# Side-chain replacements at an antibody interface with a helix-turn-helix protein

The site on this Eubacteriales helix-turn-helix protein mixes nonpolar helical surface with acidic side chains. An antibody Fv must cover the former to exclude water, while giving any carboxylate it buries a polar partner.

Target sequence: MGFNRDSYAARIKNLRKSRGLTQEQLAEKMNITSTYILKIENGKQTGSVELAVELAAFFDVSLDYLLSGREFKAMDQKQNLRMTIAFLSELEAKL

Starting design: VH: QVQLVQSGAEVKKPGASVKVSCKVSGYTFTNYNLHWVRQAPGKGLEWMGGFLRRIGKPIYAQKFQGRVTMTEDTSTDTAYMELSSLRSEDTAVYYCATAVGRFLTSEAFDPWGRGTLVTVSS VL: QSALTQPPSASGSPGQSVTISCTGTSSDLGFYIYYSWYQQHPGKAPKLMIYETSKRPSGVPDRFSGSKSGNTASLTVSGLQAEDEADYYCSSFDVLSWRWVFGTGTKVTVL

All structures and binding outcomes here are predictions, with no affinity measurements behind them. Numbering is sequential along each chain. Antibody residues carry the prefix VH or VL, and unprefixed residues belong to the target.

Initially, CDR-H2 forms salt bridges with E54 and D60, CDR-H3 lies across E50, V53 and E54, and the VL loops cover nonpolar surface including V49, V53, I85 and L88. Each variant is made from, and compared with, the best design so far.

## The helix from V49 to A57 and the adjoining loop

VL W98N, in CDR-L3, is predicted to bind more weakly. The tryptophan rests on V53, A56 and A57, whereas asparagine only grazes V53. Although VH L104 gains contact with E54, the short amide probably offers too little in exchange for the ring.

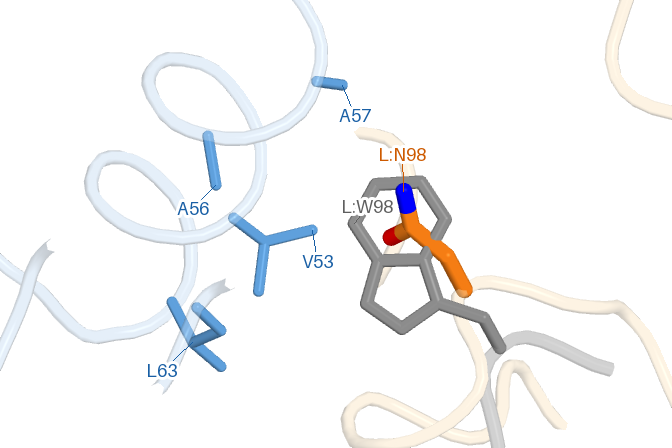
VL W98N near target V53, A56, A57 and L63, with the old side chain gray, the new one orange and target residues blue. Only one of the repeated predictions is pictured each time, with dashes for its possible hydrogen bonds; a bond that most other predictions lack is treated as absent in the text.

With VH F103Y, in CDR-H3, predicted binding is unchanged. Both rings lie against E50 and E54, and the added hydroxyl finds no hydrogen-bond partner on the target. Phenylalanine stays.

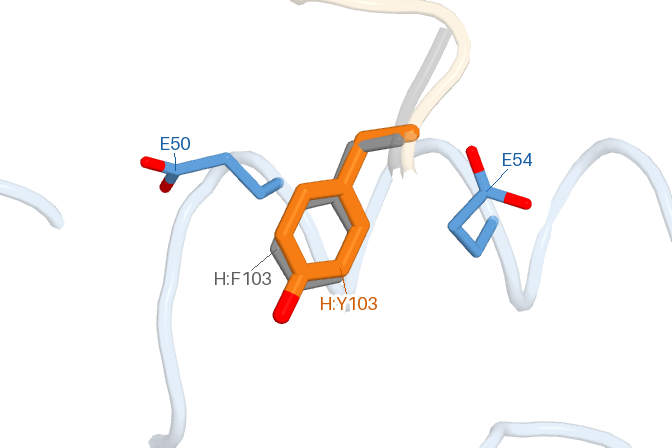
VH F103Y beside target E50 and E54.

VH K57R, in CDR-H2, also leaves predicted binding about level. Arginine preserves the salt bridge to D60 and adds some packing against it, but the two cations appear interchangeable here. Lysine is retained.

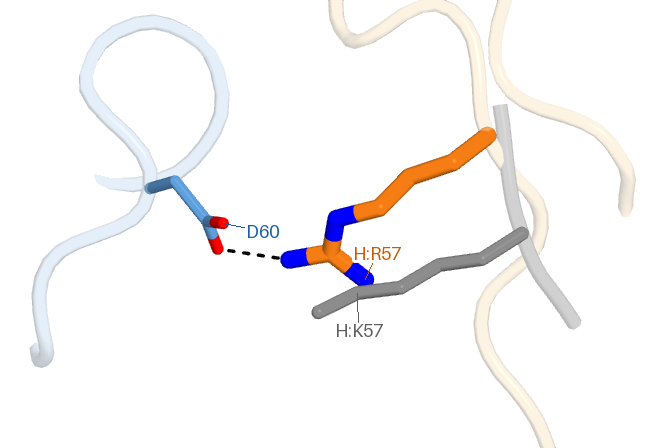
VH K57R with target D60.

## Contacts with V53, E50 and E54

VL V95P is expected to hurt binding severely. In CDR-L3, the valine touches both V53 and L88, bridging two helical stretches. The variant has no reliable pose, so its contacts are unknown. Proline removes a backbone NH and restricts the backbone, which may distort the loop.

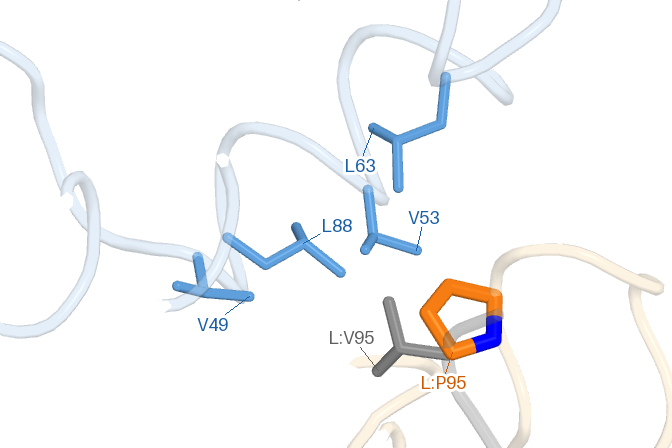
VL V95P among target V49, V53, L63 and L88.

Predicted binding is greatly reduced by VL Y34L, in CDR-L1. The tyrosine both lies against E50 and hydrogen-bonds to it. The variant cannot be placed with confidence, but leucine has neither ring nor hydroxyl and would plausibly leave the carboxylate short of a partner.

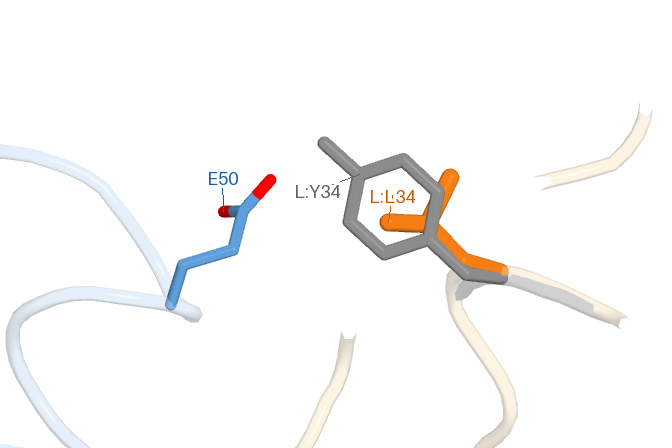
VL Y34L at target E50, with the variant overlaid on the earlier design's pose.

VH R54E is predicted to bind far more weakly. This CDR-H2 arginine forms a salt bridge with target E54, and no dependable pose emerges after the replacement. Turning an attractive pair into two neighbouring acids is the likely cause.

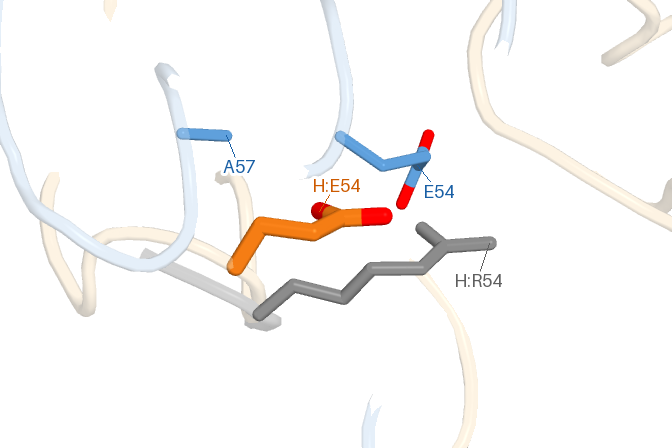
VH R54E near target E54 and A57, superimposed on the earlier design's pose.

## The VL loops along the helix

For VL W98Q, predicted binding is essentially unchanged. The ring's contacts with V53, A56 and A57 disappear, but glutamine hydrogen-bonds to the backbone of L63, and VH L104 again picks up E54. One methylene longer than asparagine, glutamine seems able to reach a compensating partner. The design keeps tryptophan.

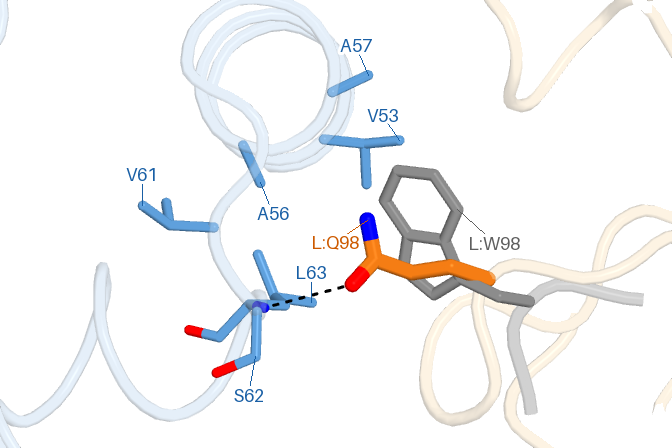
VL W98Q with target V53, A56, A57 and V61 to L63.

VL I33L, in CDR-L1, is predicted to bind more tightly and becomes the best design so far. Isoleucine contacts V49, while leucine reaches both V49 and E50. Elsewhere, VH I55 gains contact with F58. Moving the branch point one carbon outward may let the same nonpolar volume fit the helix more closely.

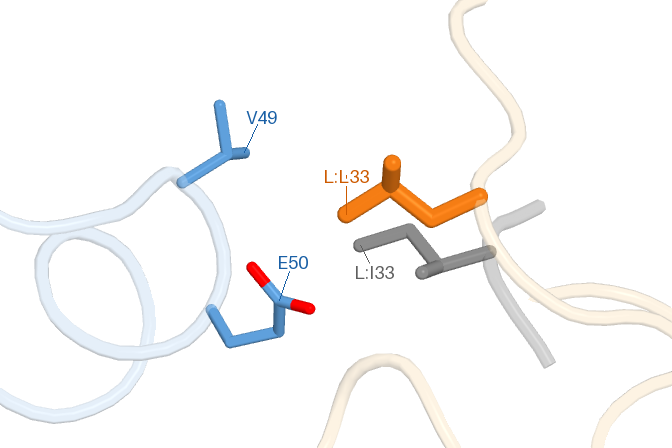
VL I33L against target V49 and E50.

## The VH loops around E54 and F58

VH L104F, in CDR-H3, is expected to hurt binding. The backbone hydrogen bond to E54 survives, but the leucine's packing against V53 does not. VH T105 also loses E50 and VL F93 loses V53, suggesting that the bulky ring unsettles its neighbours.

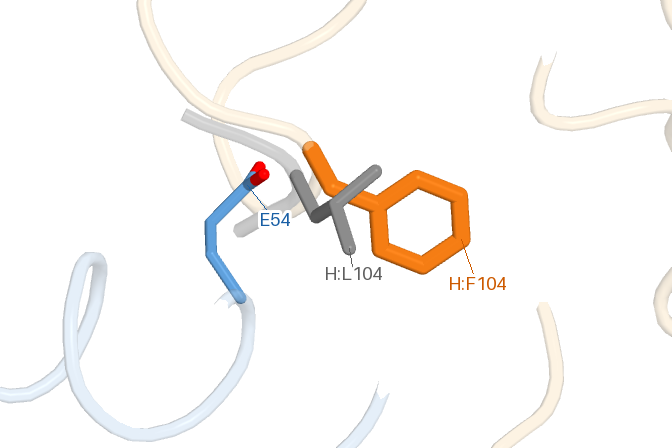
VH L104F at target E54, with the old binder overlaid on the new pose.

Together, VH K57E and VH R102N sharply reduce predicted binding. Beforehand, the lysine pairs with D60, while the CDR-H3 arginine only brushes N31 and E54. The variant yields no trustworthy pose. Repulsion between the new glutamate and D60 is plausible, but the two effects cannot be separated.

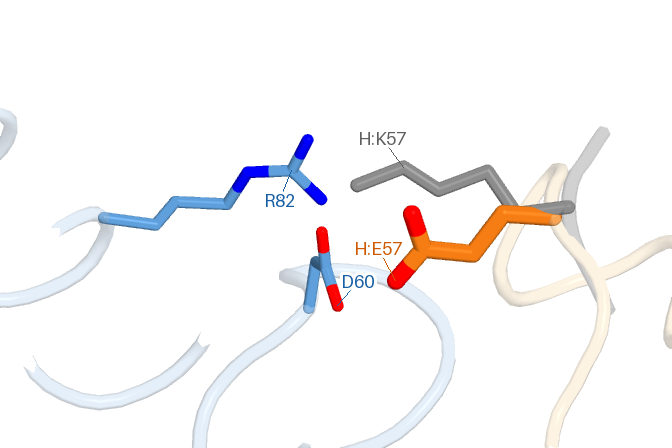
VH K57E with target D60 and R82, shown on the earlier design's pose.

Predicted binding is improved by VH I55F, in CDR-H2, which is carried forward alongside VL I33L. Where isoleucine touches only F58, phenylalanine spans M30, A57 and F58. VH K57 trades its D60 salt bridge for hydrogen bonds to the backbone of A57 and F58, coming close to the like-charged R19, and VH T105 loses E50. Fuller coverage of the nonpolar patch, perhaps aided by the new hydrogen bonds, apparently outweighs these costs.

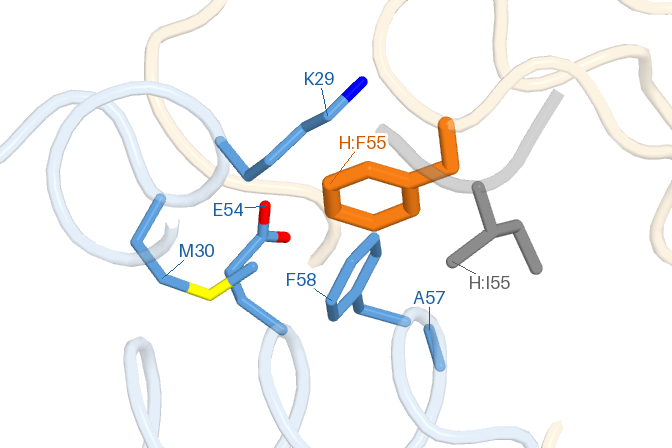
VH I55F among target K29, M30, E54, A57 and F58, with the old binder laid onto the new pose.

## CDR-H3 and CDR-L3 around V53

The variant combining VH L104N and VL V95E is predicted to bind much more weakly. Both original side chains cover V53, with the leucine also touching E54 and the valine L88. No convincing pose remains. Polar groups are probably costly to bury on this surface, although neither replacement can be blamed individually.

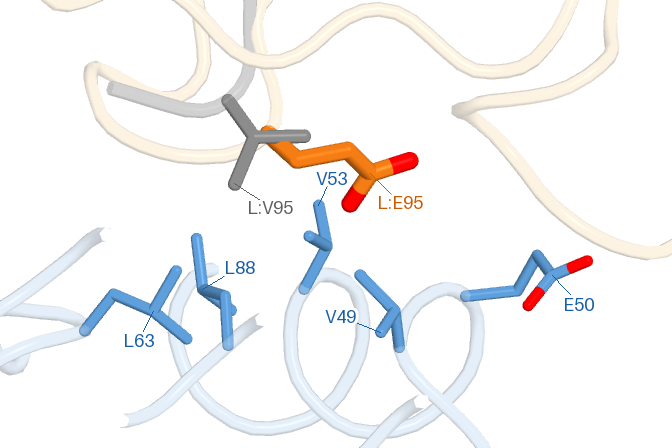
VL V95E near target V49, E50, V53, L63 and L88, overlaid on the earlier design's pose.

VH L104R is expected to hurt binding greatly. Arginine keeps the backbone hydrogen bond to E54 and adds a salt bridge, but gives up the leucine's packing on V53 and E54. VH K57 also moves away from R19 and loses its bond to the F58 backbone. As with phenylalanine, the result suggests that a compact side chain seated on V53 matters, and an extra ion pair does not make up for it.

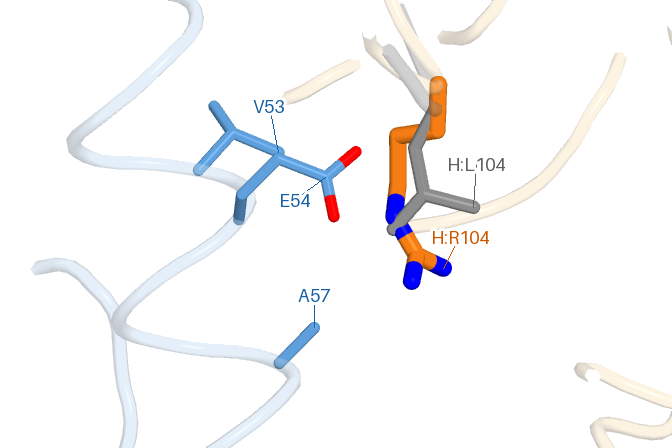
VH L104R with target V53, E54 and A57.

With VL W98R, predicted binding is about the same, and tryptophan again stays. Arginine loses V53 but still lies along A56 and A57, and it hydrogen-bonds to the backbone of V61. Nearby changes are mixed: VH T105 regains E50, VL L96 gains L88, VH L104 loses V53, and VH K57 leaves R19. Like glutamine, arginine seems long enough to offset lost packing with a backbone bond.

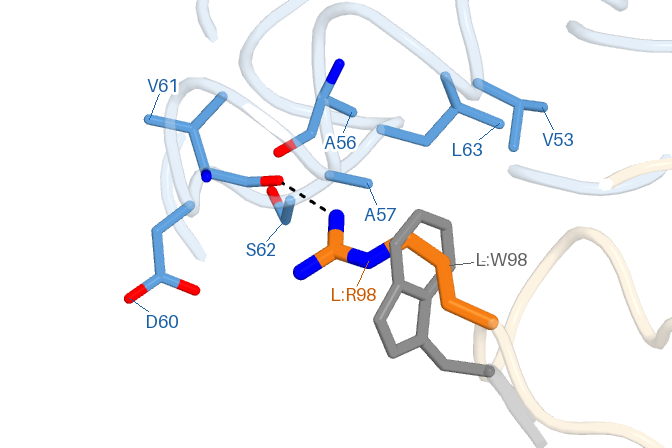
VL W98R beside target V53, A56, A57 and D60 to L63.

VH R102K and VH L104I together improve predicted binding, and both are kept. Lysine rests against N31, replacing the hydrogen bond that arginine makes to its backbone in the best design so far. Isoleucine preserves the leucine's contacts with V53 and E54, including the backbone hydrogen bond. VH F55 gains E54 and VH F103 gains I32, so the loops may sit more snugly, but the benefit cannot be assigned to either replacement alone.

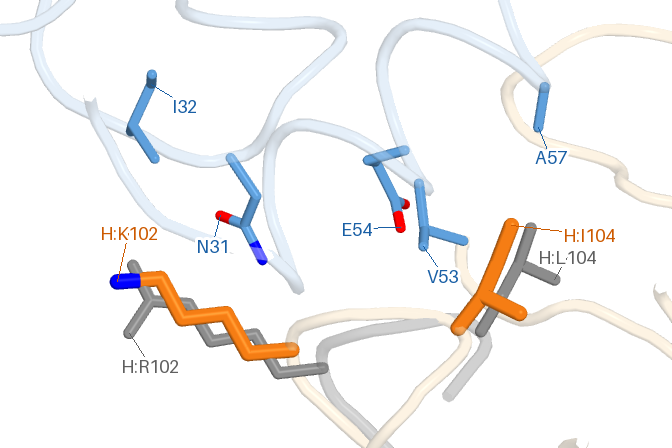
VH L104I and VH R102K near target N31, I32, V53, E54 and A57.

## The resulting interface

The best design overall carries VL I33L, VH I55F, VH R102K and VH L104I. It is predicted to bind far more tightly than the starting design, with moderate confidence in the modelled interface.

Final design: VH: QVQLVQSGAEVKKPGASVKVSCKVSGYTFTNYNLHWVRQAPGKGLEWMGGFLRRFGKPIYAQKFQGRVTMTEDTSTDTAYMELSSLRSEDTAVYYCATAVGKFITSEAFDPWGRGTLVTVSS VL: QSALTQPPSASGSPGQSVTISCTGTSSDLGFYLYYSWYQQHPGKAPKLMIYETSKRPSGVPDRFSGSKSGNTASLTVSGLQAEDEADYYCSSFDVLSWRWVFGTGTKVTVL

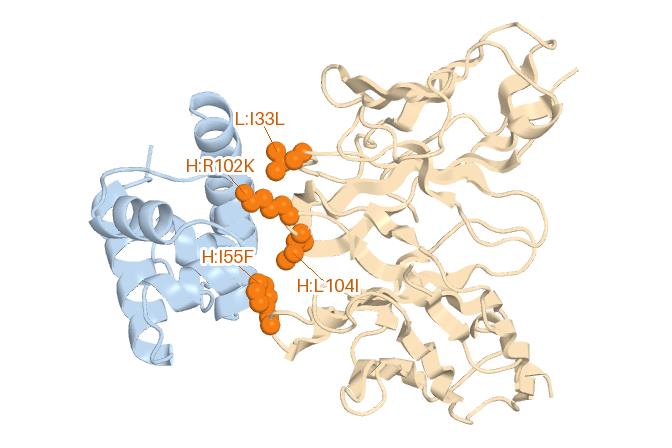
The whole final complex, with the target pale blue, the binder pale orange and side chains that differ from the start as orange spheres.

## What the target asks of a binder

The predictions favor close nonpolar coverage of the helix from V49 to F58. That means leucine at VL 33 against V49 and E50, an aromatic ring at VH 55 over M30, A57 and F58, and branched aliphatic side chains on V53 at VH 104 and VL 95. They also favor polar partners for the two glutamates: VL Y34 for E50 and VH R54 for E54.

Other positions allow more choice. VH 103 accepts phenylalanine or tyrosine, and VH 57 accepts lysine or arginine in the starting design, although its D60 salt bridge appears dispensable. VL 98 tolerates tryptophan, glutamine or arginine, but the shorter asparagine reduces predicted binding.

The predictions argue against an acid facing E54, leucine in place of the tyrosine at E50, proline at VL 95, and phenylalanine or arginine at VH 104. They also disfavor an acid at VH 57 and polar replacements at VH 104 and VL 95, though that evidence comes from paired replacements.